A tryptophan in a loop, flanked by a lysine and a serine, is the most distinctive residue of this site on a DNA topoisomerase type IA zinc finger domain-containing protein from Bacilli. The binder is an antibody Fv. All structures here are modelled, so every effect on binding is a prediction rather than a measurement.

Target sequence: MIGTCPKCQHHIVDKGEFLGCDNYPECKFTLPKKWSGKTIPKKNIQELLEKGTTSEIKGFKSKKGKNFNAKLKIVENRVTFDFDK

Starting design: VH: EVQLVESGGGVVQPGRSLRLSCAASGFRFDLFYMHWVRQAPGKGLEWVAVISADGSKKYYADSVKGRFTISRDNSKSTLYLQMNNLRAEDTAVYYCARDLNVDDGNSDVPSVAFKYWGQGTLVTVSS VL: QSVLTQPPSVSAAPGQKVTISCSGSSSNIGSQDVSWYQQLPGTAPKLLIYDNDERLSGIPDRFSGSKSGTSATLGITGLQTGDEADYYCGTVDVDLDEVVFGGGTKLTVL

Predicted structure:
Amino acid sequence: MIGTCPKCQHHIVDKGEFLGCDNYPECKFTLPKKWSGKTIPKKNIQELLEKGTTSEIKGFKSKKGKNFNAKLKIVENRVTFDFDK
Amino acid sequence: EVQLVESGGGVVQPGRSLRLSCAASGFRFDLFYMHWVRQAPGKGLEWVAVISADGSKKYYADSVKGRFTISRDNSKSTLYLQMNNLRAEDTAVYYCARDLNVDDGNSDVPSVAFKYWGQGTLVTVSS
Amino acid sequence: QSVLTQPPSVSAAPGQKVTISCSGSSSNIGSQDVSWYQQLPGTAPKLLIYDNDERLSGIPDRFSGSKSGTSATLGITGLQTGDEADYYCGTVDVDLDEVVFGGGTKLTVL
């Protein structure tokens, strides 16, 4: 069990290729294991599930290969970069 | 038990249209980028098009842009390729292929790691 | 507009090893992950290597991948007659927003 589903309060579990709600198919909520090619640490997955946003994650790569750091957030069941403070 | 099964190929005259389908089973179809890749007889692989999991993003090879339309129906777990104004150089086996990774919702260019492929459907464009 | 260059053919005897190169540019291999595919005659391509050097589950460890700069390499050791196939590299070109493949390399096992 990874954490609590923010949509239906059931459990988020590892489905192999993704993280998904164990109330599937009634709840179709999922999270990716990778964001922009980077595996998201379990701590940050738990932050996303609990708070909807993460602390800063180091070591993302831009399209041109430059390193940068950023936070992530969930918006409408999707992960995106969080630029807010 | 992942399966991808293409259909809709056949022999057509130049200028005509065909619609290809790819029936998917054994995985959460609505979570993955899906691709069409073609291979002319005796030639190499040529990527054709990709569509995002929710259908909102579509990219095409220059050779087919404006003539082909990729689409999907997630309720039927089916991928489509509408091919209009067909030309002799479109003669190929057309494969549907699934990306290795789940679509993460980022607008970055999709991965090229195609873990699953169908067996292909032949399109022959001849006069 | 990427062009991935592979040798058109390579050959070696059973038990030997070969390498297959794939040359690109900074907009593709130089910044993006490379995959390798095997295509046996009359069949669909089969993914061997992804993320430059990761073997797909079930692929023997005599297949290996590597990447340096704008070039990628597939290595095959302990050649078997069943390895006779076409091999393709593939990646994304971020300037074109396209998936690109190499022209393919025909491996003959003599």

Numbering is sequential along each chain. Binder residues are marked HC (heavy chain) or LC (light chain), and unmarked residues belong to the target. Initially, HC CDR1 lies against E17, F18, Y24 and T30, while HC CDR3 reaches from E17 to W35 and S36. LC aspartates pair with K34 and K64.

Judged against the starting design, the first candidate, HC F32Y, HC D104L, HC G105S and LC D95Y, is predicted to bind far worse. No reliable pose emerges, so its contacts are unknown. Leucine cannot reproduce the hydrogen bond from HC D104 to the S36 backbone, nor tyrosine the salt bridge from LC D95 to K64, and either loss may contribute.

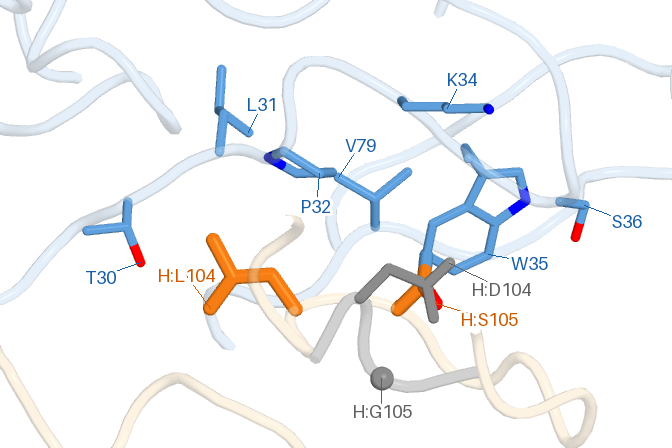
HC D104L and HC G105S near P32, W35 and S36, with old side chains gray, new ones orange and target residues blue. Throughout, dashed lines are the polar contacts of just the one model drawn; the text follows the consensus of the predictions, so the two can differ.

Combining HC D54E, HC D103H, HC G105L and HC N106Y greatly weakens predicted affinity. Again the model cannot place the antibody with confidence. Of these positions, only HC N106 makes substantial contact beforehand, resting on W35 and hydrogen bonding to S36. Larger side chains may crowd this part of the loop.

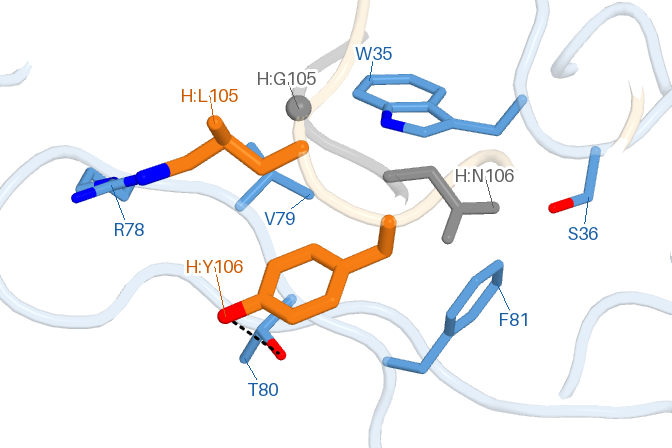
HC N106Y and HC G105L near W35, S36 and F81.

Versus the running best, HC G105V with LC Q32D is expected to bind worse. The valine leans on W35, which the glycine only grazes, and the aspartate gives up a faint contact with K63. Contacts form elsewhere with P32, K61 and K63, but the bond from HC N106 to S36 disappears. Additional contacts evidently need not make a better interface.

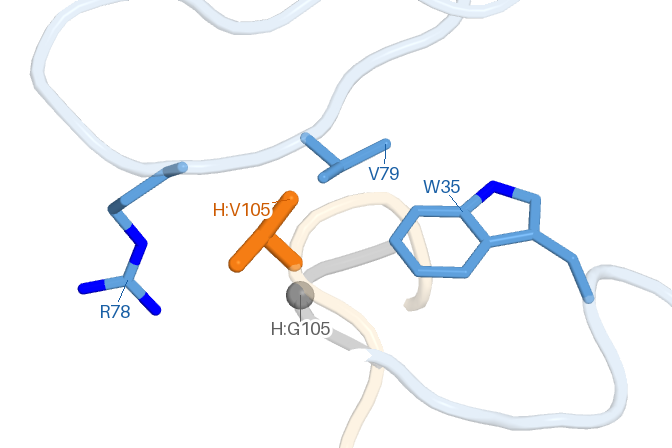
HC G105V beside W35, R78 and V79.

Per the model, HC R28V with HC N106I probably impairs recognition severely. The pose is unresolved. Valine lacks the reach of the arginine that lies along F18 and Y24, and isoleucine lacks the amide that bonds to S36, so there are plausible costs at both positions.

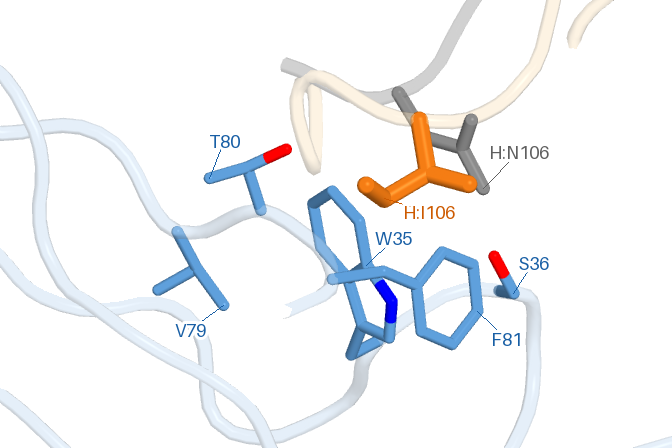
HC N106I near W35, S36 and F81, with the variant laid onto the earlier pose.

Judged against the running best, HC F32W, HC S107Q, HC D108R and LC S31V confer improved predicted binding. The tryptophan stays against E17, and the valine gains contact with K64, whose long aliphatic stem suits a nonpolar neighbor. Neither HC Q107 nor HC R108 engages the target steadily. Meanwhile, HC N106 reaches F81 and HC R28 leaves F18. No change can be credited alone, and all four are carried forward.

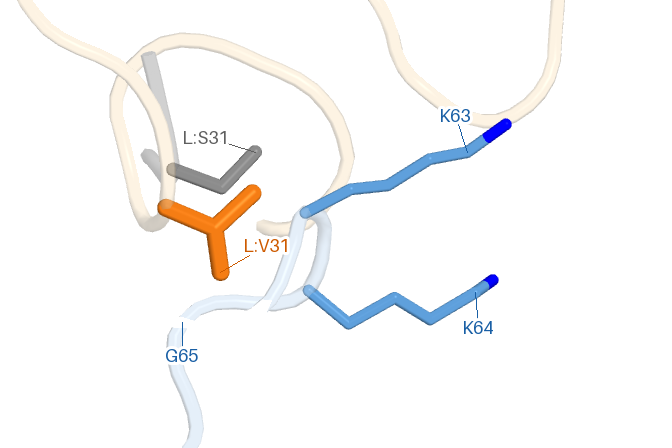
LC S31V beside K63, K64 and G65.

Pairing HC D103K with LC V31I sharply lowers predicted affinity. No dependable pose is found. The aspartate lies at the fringe of R78, where a lysine could be repelled, while isoleucine may fit less well than valine against K64. Both explanations are tentative.

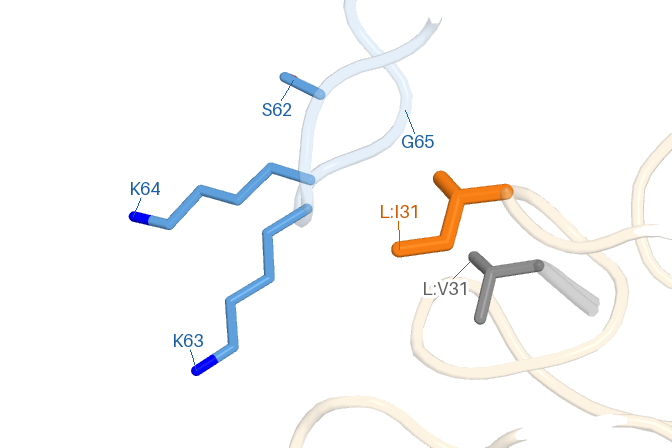
LC V31I near S62, K63, K64 and G65.

Compared with the running best, HC R28M with HC L31T is modelled as binding far worse. Its placement is uncertain. Methionine cannot replace the arginine's hydrogen bond to the K28 backbone, and threonine offers less nonpolar surface than the leucine that covers F18 and T30.

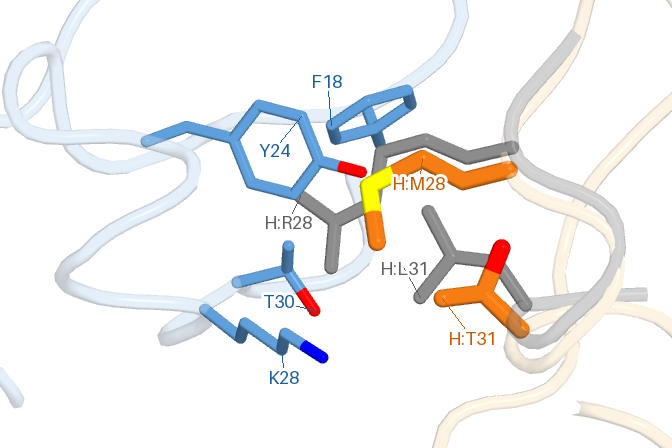
HC R28M and HC L31T near F18, Y24, K28 and T30, with the variant laid onto the earlier pose.

In the model, HC R28K, HC G105V, LC Q32D and LC D97N probably impair recognition greatly. No convincing complex forms. Lysine preserves the arginine's charge but not its flat guanidinium group, useful beside a ring such as Y24. The LC changes also remove partners of K63: the glutamine bonded to its backbone and the aspartate paired with its charge.

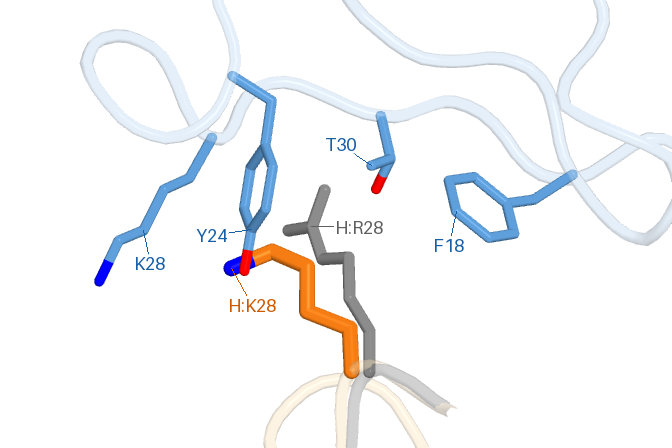
HC R28K near F18, Y24 and K28, with the variant laid onto the earlier pose.

Against the running best, HC D54S with LC D51N confers essentially no change in predicted binding. The HC position has no lasting contact before or after. The asparagine merely brushes K34, where the aspartate forms a salt bridge, and HC R28 regains F18. That bridge appears dispensable, perhaps because water competes for it. Neither change is kept.

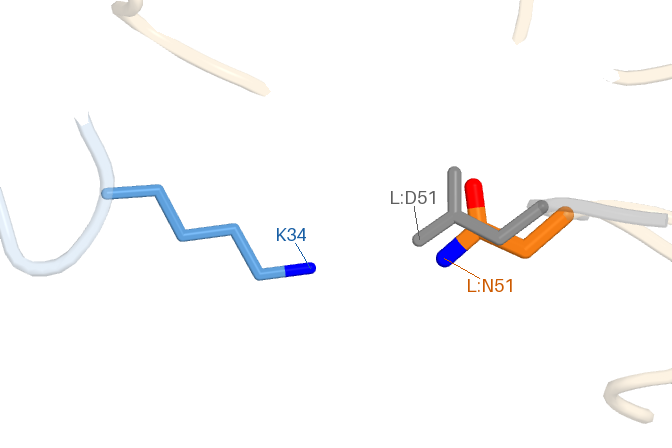
LC D51N beside K34.

Introducing HC D30E and LC V99T improves predicted affinity. Neither position holds a steady target contact, with either the old or the new side chain. HC W32 now touches F18, but how these changes help is unexplained. Both enter the running best.

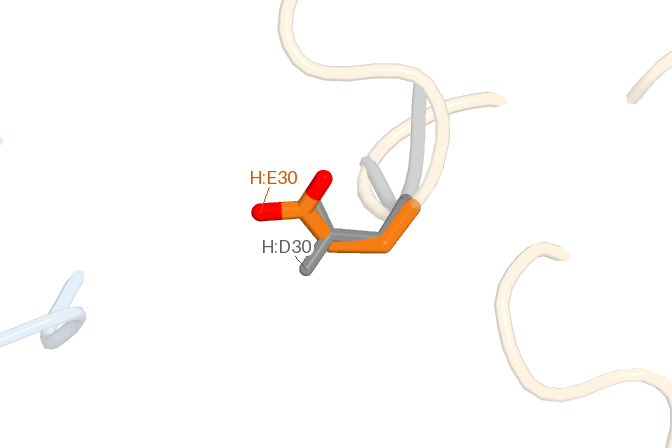
HC D30E, with no target residue close enough to be drawn.

Versus the running best, HC R98S with HC D103N is predicted to bind far worse. Serine abandons the salt bridge to E17, although the asparagine gains contact with S36. HC D104 also loses P32, and LC D95 its bridge to K64. Removing a countercharge from E17 is a plausible cause, though this pair does not isolate it.

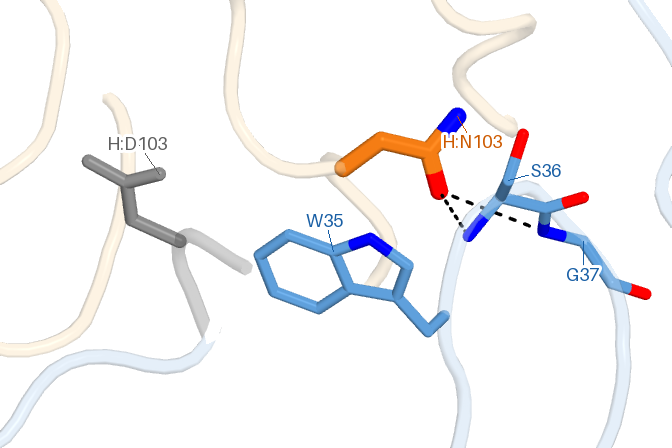
HC D103N near W35, S36 and G37, with the old binder laid onto the new pose.

According to the model, HC L31Y, HC V102M, HC D104I and LC V31Y probably damage recognition badly. The pose cannot be trusted. Larger residues replace the compact ones fitted against F18, T30, P32 and K64, which may cause crowding, and isoleucine cannot take over the aspartate's bond to S36.

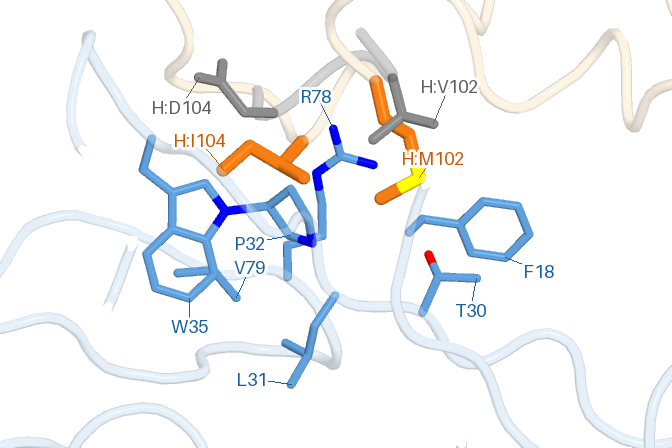
HC D104I and HC V102M near F18, P32 and W35.

Judged against the running best, HC Y33G, HC S52G, HC V109A and LC Q32R confer improved computed binding. The backbone of HC A109 now hydrogen bonds to K63, and LC R32 preserves the glutamine's bond to the K63 backbone. HC Q107 settles against W35 and S36, and HC R108 bonds to the K61 backbone. In exchange, HC D104 leaves P32, HC N106 leaves W35, and LC D95 parts from K64. Neither glycine contacts the target steadily, but the smaller residues may let HC CDR3 reseat. All four changes are retained.

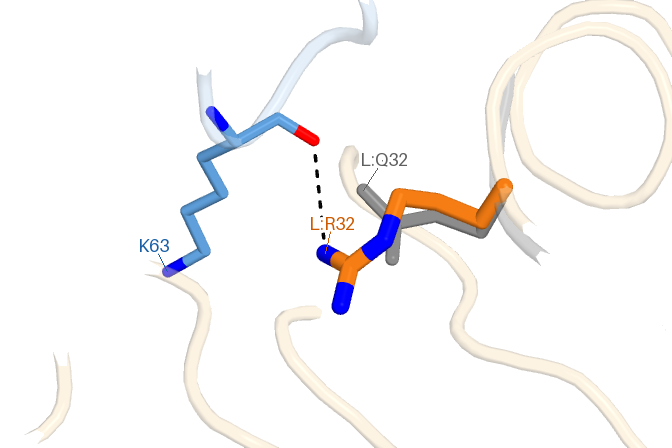
LC Q32R beside K63.

Together, HC L31F, HC L100V, HC R108N and LC V94P markedly weaken predicted affinity. The phenylalanine keeps F18 and T30, the valine still skims E17, and the proline touches K63 as well as K64. The asparagine, however, loses the arginine's backbone bonds to K61 and S62, probably for lack of reach. HC Q107 releases W35, HC A109 loses its bond to K63, and HC R28 loses its bond to K28 while nearing the like charge of K15. A restored bridge to K64 does not compensate.

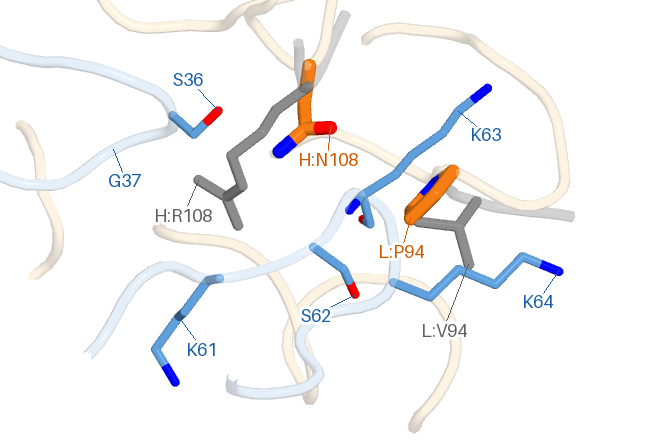
HC R108N and LC V94P near K61, S62, K63 and K64.

Relative to the running best, HC D104E, HC G105L, LC R32K and LC D51S are expected to bind far worse. The glutamate loses the S36 bond and most contact with W35, against which the leucine now rests. HC Q107 and HC R108 withdraw from S36, and the latter's bond to K61 breaks. The lysine keeps the K63 bond, and the serine forfeits the K34 bridge, which seemed expendable earlier. Disturbance of HC CDR3 is therefore the likelier cause.

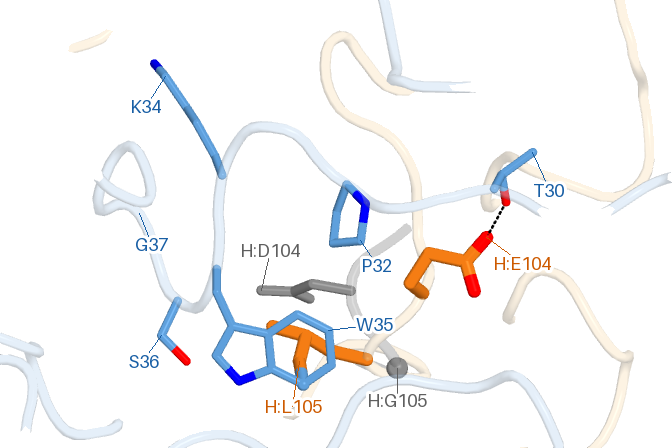
HC D104E and HC G105L near P32, W35 and S36.

Per the model, HC W32F with HC R108D, both reversions, probably impairs recognition. The phenylalanine keeps E17 but loses F18. The aspartate touches K63 instead of bonding to the K61 and S62 backbone, whose carbonyls require a donor. HC Q107 leaves W35 and S36, and HC A109 loses its bond, although some earlier contacts return. Even beside lysines, an acid is not necessarily the better partner.

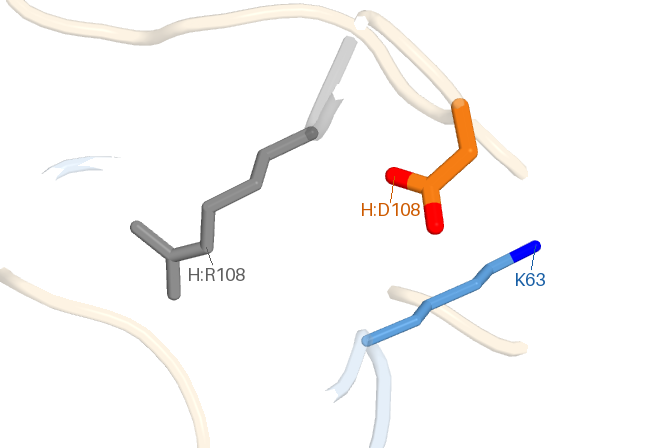
HC R108D beside K63, with the old binder laid onto the new pose.

The best design overall carries HC D30E, HC F32W, HC Y33G, HC S52G, HC S107Q, HC D108R, HC V109A, LC S31V, LC Q32R and LC V99T. Its interface is confidently modelled, and it is predicted to bind far better than the start.

Final design: VH: EVQLVESGGGVVQPGRSLRLSCAASGFRFELWGMHWVRQAPGKGLEWVAVIGADGSKKYYADSVKGRFTISRDNSKSTLYLQMNNLRAEDTAVYYCARDLNVDDGNQRAPSVAFKYWGQGTLVTVSS VL: QSVLTQPPSVSAAPGQKVTISCSGSSSNIGVRDVSWYQQLPGTAPKLLIYDNDERLSGIPDRFSGSKSGTSATLGITGLQTGDEADYYCGTVDVDLDETVFGGGTKLTVL

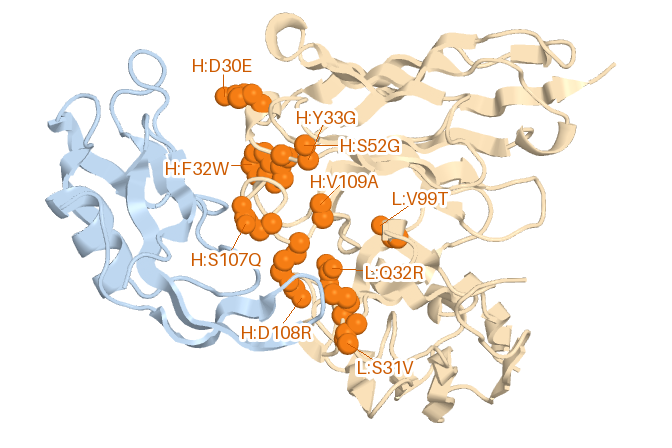
The final complex, target pale blue and binder pale orange, with side chains that differ from the start as orange spheres.

The predictions favor a binder that engages three patches, although grouped changes leave individual contributions uncertain. Around E17, F18 and Y24, they favor the positive charges of HC R98 and HC K115, the long arginine HC R28, the broad ring of HC W32, and the compact nonpolar HC L31 and HC V102. At W35 and S36, they favor polar residues that can also lie against a ring, namely HC D104 and HC Q107. Along K61 to K64, they favor hydrogen bonds from HC R108, LC R32 and the HC A109 backbone, with acidic LC D97 at K63 and nonpolar LC V94 at K64. The salt bridge to K34 appears optional. The predictions argue against shortening HC R108, removing countercharge from E17, replacing HC R28 or HC D104, and substituting larger or hydrophobic residues for HC G105 and HC N106.